Client: What is the target, and where does the binder sit on it?

Consultant: It is a DUF2577 family protein from Clostridium. The site spans a helical stretch near the start of the chain and a neighboring patch of loops and strands.

Client: The target sequence, possibly just one domain of the protein, is: MNKEDNPFYTLASYLAPKDTVQNVVLGKVTSVSPLLISCNGIQLDKEDLRINKDLLRNTQRKVKINGNTVNGSLNMQDGTIENLENVFNLGSTVVLLTNDNQKFYLICEVI

The starting design, an 88-residue minibinder, is: SIYNSAMDAELAASAERVIENGSEEELRYQLLEAYNRVRLLGKQIRKAERRVKESGSEEDEEELRYLKEQYRLVYDAMGRVIVKLLSQ

The predicted pose of the binder on its target:
């Protein structure tokens, strides 16, 4: 089967401008496991997405914590905070960037 | 719902306006938008075809029919823009 011989695709690639088209679009999380995001009338899955790692479960950050609890003090000089779950949930609205409407970069959750 | 067709219908309507009254530059950008959308819809159709084969659910079949209609709509618009550009 000749997957690449559609003449309209060839003409489109020749005639279209060479500039990148950057779009900011909104998506809605329609499933978490597997991850599905509804965007512009289609569903995007993990093959379509690149996700800001800070939004993902198990992402870690080093922290320093100094403070007080009800009955004492908490001093952590070289600790780690880990996301126990994704920042986004079912029904979340997320911001996506795309240069080509093929790969979508999931940047953040918004309200 | 994921079955919102407003974007593809608006893309097709925009293409008709640009074919009727647009500059060559506007036609070229319209073509890029349609071309990228056709490629995306094609990929989504192939994914939907796999889901129908695996599950056969009415919901999966309805999604596949929806995607094919959106593909046809945008593909036709892309073709009309190409024809107009080649006539310039």
């Amino acid at each position: 089967m000749n997957k690449e011989d559609n003449p309209f695709y060839t003409l489109a690639s020749y005639l279209a401008p060479k500039d990148t088209v950057q779009n900011v679009v909104l998506g809605k999380v329609t499933s978490v496991s597997p991850l599905l995001i509804s965007c512009n009338g289609i569903q995007l899955d993990k093959e379509d997405l690149r996700i800001n790692k800070d939004l993902l479960r198990n992402t870690q950050r080093k922290v320093k914590i100094n403070g007080n609890t009800v009955n004492g003090s908490l001093n952590m000089q070289d600790g780690t905070i880990e996301n126990l779950e994704n920042v986004f949930n079912l029904g979340s609205t997320v911001v996506l960037l795309t240069n080509d409407n093929q790969k979508f970069y999931l940047i953040c959750e918004v309200i | 719902s994921i079955y919102n067709s407003a974007m593809d219908a608006e893309l097709a309507a925009s293409a008709e306006r640009v074919i009727e009254n647009g500059s060559e530059e506007e036609l070229r950008y319209q073509l890029l938008e349609a071309y990228n959308r056709v490629r995306l819809l094609g990929k989504q159709i192939r994914k939907a075809e796999r889901r129908v084969k695996e599950s056969g659910s009415e919901e999966d079949e309805e999604e596949l029919r929806y995607l094919k209609e959106q593909y046809r709509l945008v593909y036709d618009a892309m073709g009309r823009v190409i024809v107009k550009l080649l006539s310039q």

Consultant: The binder's second and third helices lie against the target's Phe8 to Leu15 stretch, and the second continues past target Asn40 to Asp48 and Asp100 to Phe104. All the structures and binding effects we discuss are computed, not measured.

Client: Does Gly42Gln, in the binder's second helix, hurt or help binding?

Consultant: Neither, by prediction. Glycine makes no steady contact, while glutamine lies against target Tyr9 and hydrogen bonds to it. The added contact brings no clear benefit, so Gly42 stays.

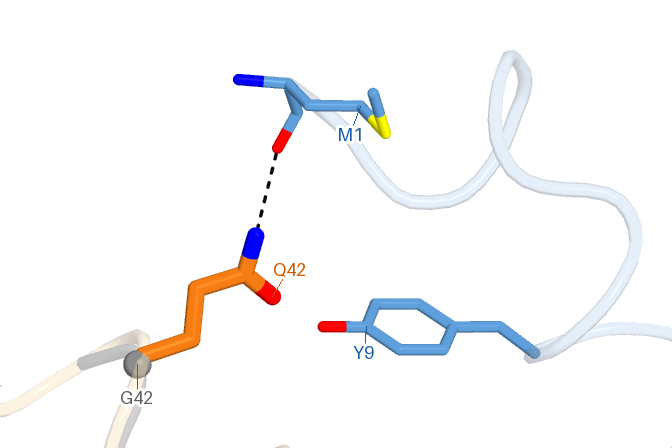
Gly42Gln beside target Met1 and Tyr9, with the old side chain in gray, the new one in orange and target residues in blue. These views use one predicted model apiece and draw its polar contacts as dashes; some don't hold up in repeat predictions, and the text doesn't count them.

Client: Does the Ile82Tyr variant, changed in the third helix, bind more or less tightly than the best design so far?

Consultant: Less tightly, in the prediction. Isoleucine nestles among target Phe8, Leu11, Ala12 and Leu15. With tyrosine the binder has no reliably modelled placement, so I can't describe new contacts. The larger ring may not fit this hydrophobic patch.

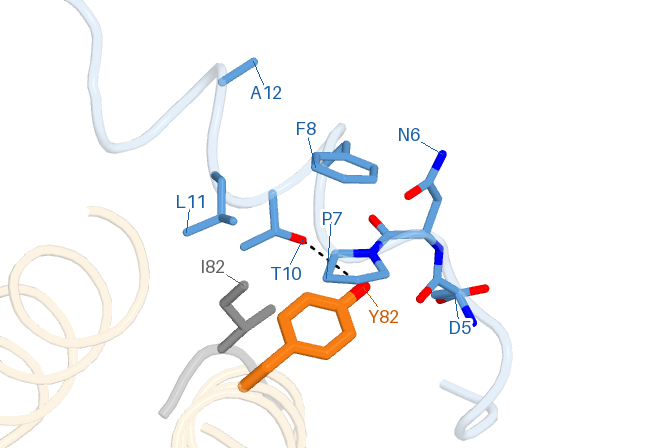
Ile82Tyr with nearby target residues, including Phe8, Leu11 and Ala12.

Client: Before I order Val38Ala, in the second helix, does it hurt binding?

Consultant: No, it is predicted to help. Valine rests against target Tyr9. Alanine keeps that contact and adds a hydrogen bond to Tyr9 through its own backbone, while binder Tyr29 picks up target Val21. The smaller side chain probably lets the helix settle closer. Ala38 carries forward.

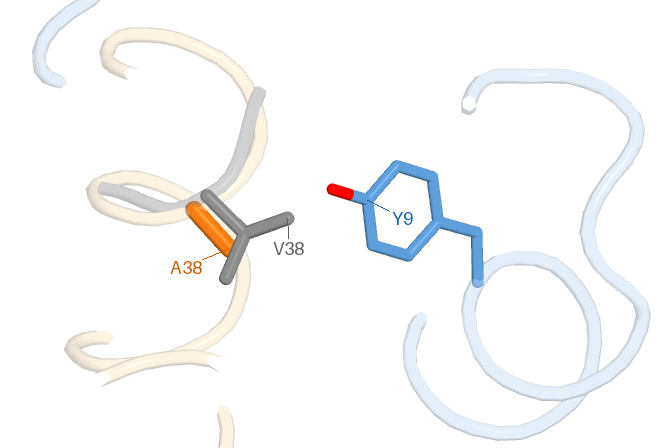
Val38Ala next to target Tyr9.

Client: Tell me whether Gln44Ile, farther along that helix, hurts or helps.

Consultant: It hurts predicted binding. Glutamine touches target Ile42 and hydrogen bonds to Asp48, whereas isoleucine keeps only the Ile42 contact. Binder Tyr66 also loses its bond to the backbone of target Gly41, though binder Tyr71 gains contact with target Met1. A polar tip seems to matter beside the aspartate, so Gln44 stays.

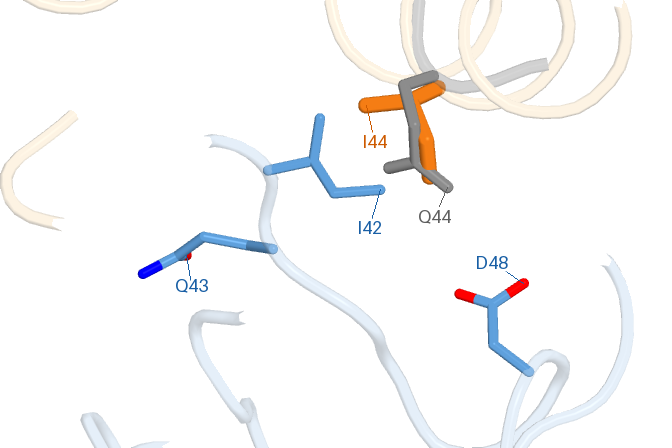
Gln44Ile with target Ile42, Gln43 and Asp48.

Client: Is the Tyr3Leu variant, changed in the binder's opening loop, a stronger or weaker binder?

Consultant: About equally strong, as modelled. Tyrosine only grazes target Gly41, while leucine lies against Gly41, Ile42 and Gln43. That broader contact yields no clear gain, and the change isn't kept.

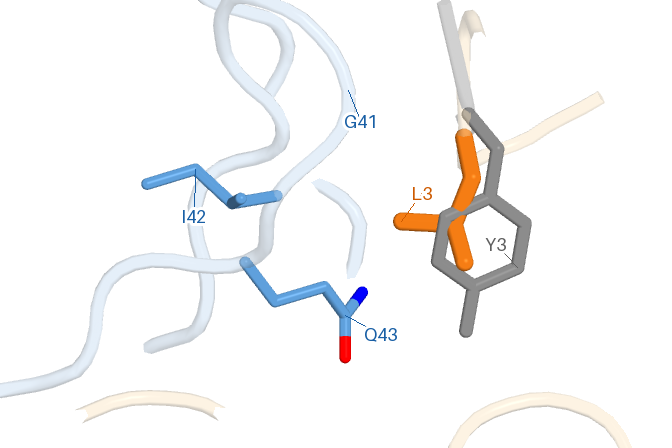
Tyr3Leu with target Gly41, Ile42 and Gln43.

Client: Would ordering Tyr3Thr cost me any binding?

Consultant: Yes, binding is expected to suffer. Threonine has no lasting contact with the target, giving up even tyrosine's light touch on Gly41. Since leucine is tolerated, the position may need some hydrophobic bulk, though such a faint contact explains little. Tyr3 remains.

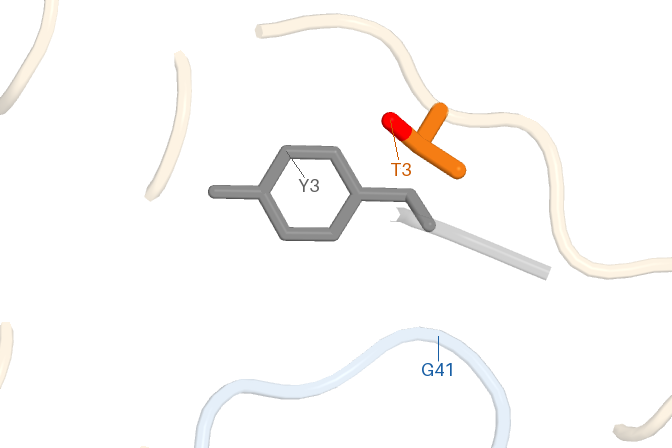
Tyr3Thr near target Gly41.

Client: Does Met7Tyr, in the first helix, help or hurt?

Consultant: It helps, according to the prediction. Both residues lie against target Asn40, so the contacts alone don't explain the gain. A flat, stiff ring may cover the asparagine's amide better than flexible methionine does. Tyr7 joins Ala38 in the best design so far.

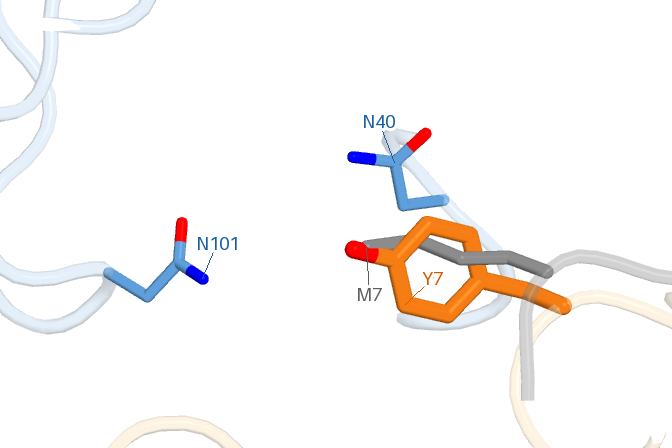
Met7Tyr with target Asn40 and Asn101.

Client: How tightly does the Leu40Glu variant, changed in the second helix, bind compared with that design?

Consultant: Far less tightly, by prediction. Leucine sits against target Ile42 and Phe104. Glutamate keeps Ile42 and touches Gln102, but loses Phe104 and brings a negative charge close to target Asp48. Repulsion and lost hydrophobic contact probably both contribute. Leu40 stays.

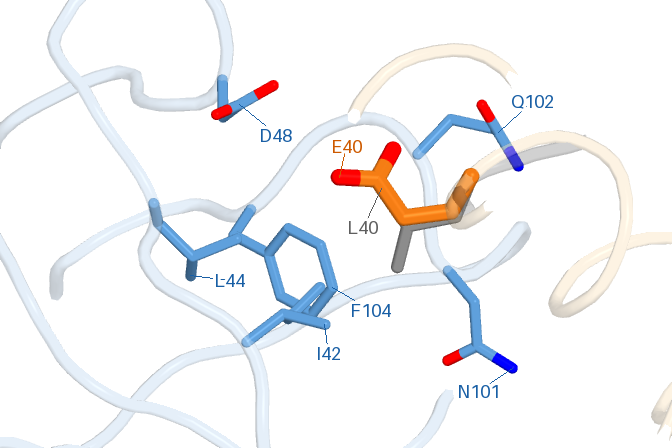
Leu40Glu among target residues including Ile42, Asp48, Gln102 and Phe104.

Client: Before Ile2Val goes on the order sheet, does it harm binding?

Consultant: No, it is essentially neutral in the prediction. In the binder's opening loop, isoleucine brushes target Gln43, and the shorter valine meets Gly41 instead. This looks like one peripheral contact traded for another, and Ile2 is retained.

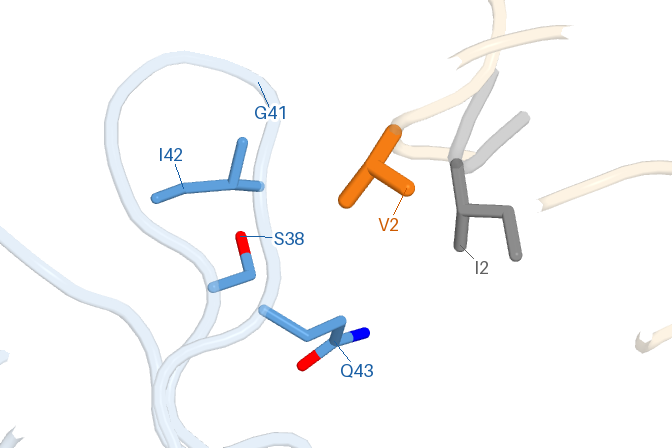
Ile2Val with target Ser38, Gly41, Ile42 and Gln43.

Client: Say whether Tyr75Phe, in the third helix, hurts or helps.

Consultant: Neither, as computed. Both rings lie against target Asn6, Phe8 and Tyr9, but phenylalanine lacks the hydroxyl that hydrogen bonds to Asn6. That suggests the bond adds little and the ring does the useful work. With no gain, Tyr75 stays.

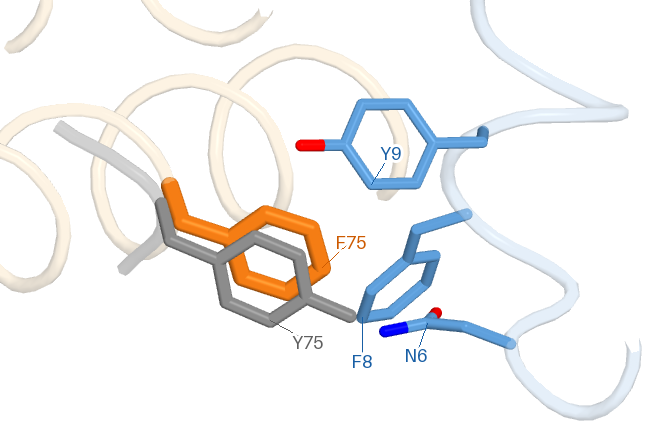
Tyr75Phe with target Asn6, Phe8 and Tyr9.

Client: Does the Tyr7Thr variant bind more or less strongly than the best design so far?

Consultant: Much less strongly, the prediction says. Tyrosine rests on target Asn40, which threonine scarcely reaches, and binder Tyr29 loses its hydrogen bond to target Asp19. With methionine also trailing tyrosine, the position seems to reward reach and a broad surface. Tyr7 is kept.

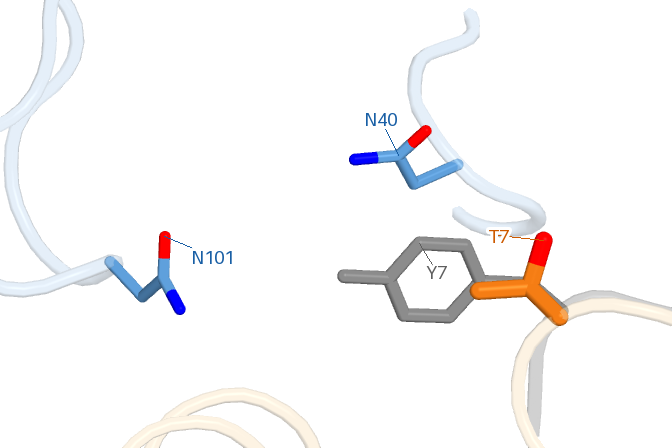
Tyr7Thr with target Asn40 and Asn101.

Client: If I order Arg28Ile, in the second helix, does binding suffer?

Consultant: Yes, predicted binding drops. Arginine hydrogen bonds to the backbone of target Leu15, while isoleucine makes no stable contact. Binder Tyr29 also lets go of target Pro17 and Asp19, and binder Asn36 of target Asp100. A new salt bridge from binder Arg50 to target Glu47 doesn't compensate. Arg28 stays, and its long hydrogen bond donor probably secures this end of the helix.

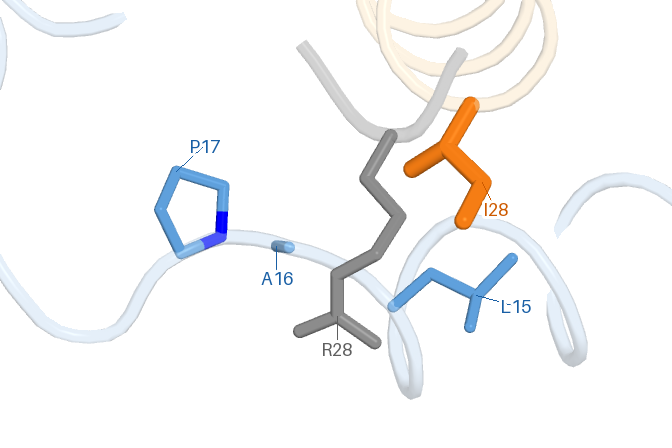
Arg28Ile with target Leu15, Ala16 and Pro17.

Client: Does Ile82Gln hurt or help?

Consultant: It hurts, as modelled. Of isoleucine's partners, target Phe8, Leu11, Ala12 and Leu15, glutamine keeps only Phe8. Binder Tyr75 also loses contact with target Tyr9, binder Leu85 with target Leu15, and binder Tyr29 its bond to target Asp19. Taken with the tyrosine result, this suggests the patch prefers a compact, nonpolar side chain. Ile82 remains.

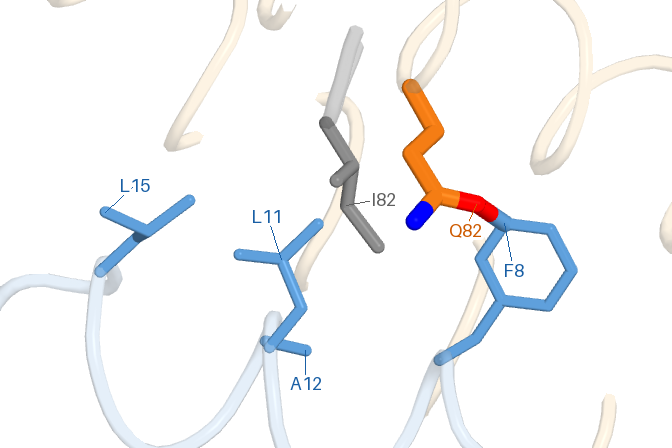
Ile82Gln with target Phe8, Leu11, Ala12 and Leu15.

Client: Is the Leu31Lys variant, changed in the second helix, tighter or weaker?

Consultant: Weaker, by prediction. Leucine covers target Ala12, Leu15 and Ala16. Lysine keeps only Leu15, adding a hydrogen bond to its backbone. Binder Leu32 loses target Ala16, and binder Tyr29 loses target Pro17 and Asp19, although binder Arg50 gains a salt bridge to target Glu47. A charged group seems a poor fit for this greasy surface, so Leu31 stays.

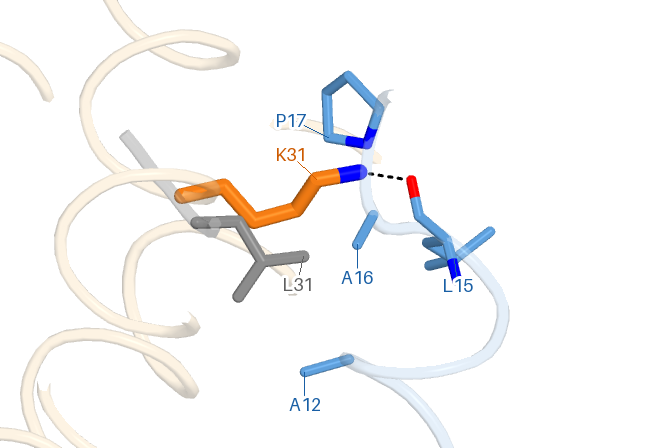
Leu31Lys with target Ala12, Leu15, Ala16 and Pro17.

Client: Before I order Arg37Tyr, in the same helix, does it hurt binding?

Consultant: Yes, predicted binding suffers badly. Arginine hydrogen bonds to the backbone of target Asn40. The tyrosine variant has no dependable modelled position on the target, so its contacts are unknown. A rigid ring may be unable to stand in for arginine's long, flexible donor. Arg37 is retained.

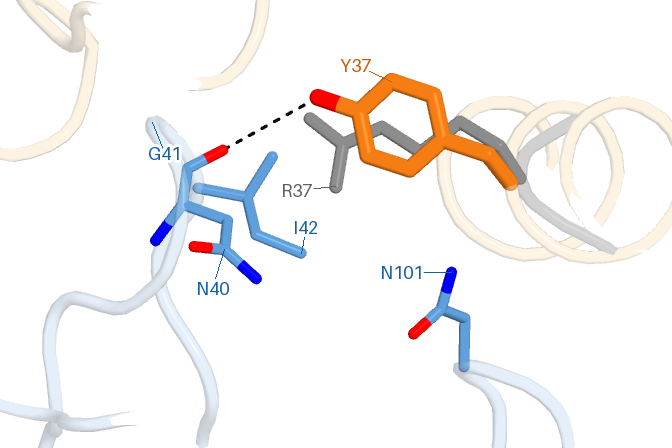
Arg37Tyr with target Asn40, Gly41, Ile42 and Asn101.

Client: Tell me whether Asn36Gln, next door, hurts or helps.

Consultant: It helps predicted binding. Both residues lie against target Asp100 and hydrogen bond through their own backbone to target Gln102, so the contacts don't account for the gain. Glutamine generally suits a helix better than asparagine, which might contribute. Gln36 is kept.

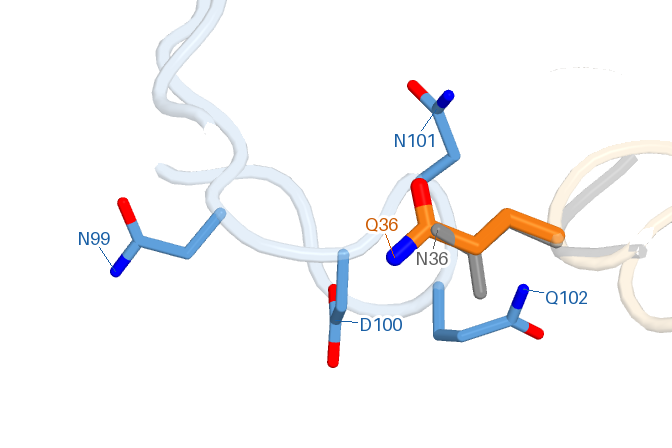
Asn36Gln with target Asn99, Asp100, Asn101 and Gln102.

Client: Which design comes out best overall?

Consultant: The one combining Met7Tyr, Asn36Gln and Val38Ala. It is predicted to bind far better than the starting design, with a confidently modelled interface. Its sequence is: SIYNSAYDAELAASAERVIENGSEEELRYQLLEAYQRARLLGKQIRKAERRVKESGSEEDEEELRYLKEQYRLVYDAMGRVIVKLLSQ

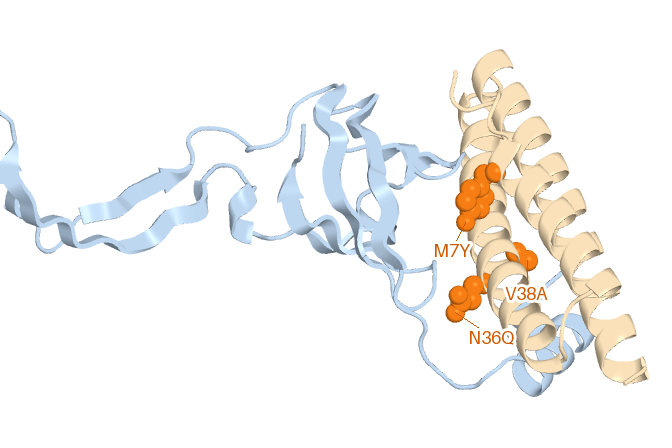
The whole final complex, with the target in pale blue, the binder in pale orange and the side chains that differ from the start as orange spheres.

Client: So what does this target want from a binder?

Consultant: The predictions favor nonpolar side chains on its hydrophobic surfaces: binder Ile82 and Leu31 against the helix bearing target Ala12 and Leu15, and binder Leu40 against target Ile42 and Phe104. Beside target Tyr9, they prefer a small alanine at binder position 38 and accept either tyrosine or phenylalanine at 75. Over target Asn40, they favor a broad ring at binder position 7.

Among polar contacts, they favor binder Arg28 and Arg37 reaching the target backbone at Leu15 and Asn40, binder Gln44 bonding to target Asp48, and binder Gln36 beside target Asp100. Binder Lys43 and Lys47 form modelled salt bridges with the acidic patch around target Asp48, though no variant tests them.

They argue against charge at binder positions 31 and 40, especially an acid near target Asp48, and against a bulky or polar residue at 82. They also disfavor short threonine at 3 or 7, and trading the hydrogen bond donors at 28 and 44 for isoleucine or the one at 37 for tyrosine. Extra contacts at binder positions 3 and 42 bring no predicted gain by themselves.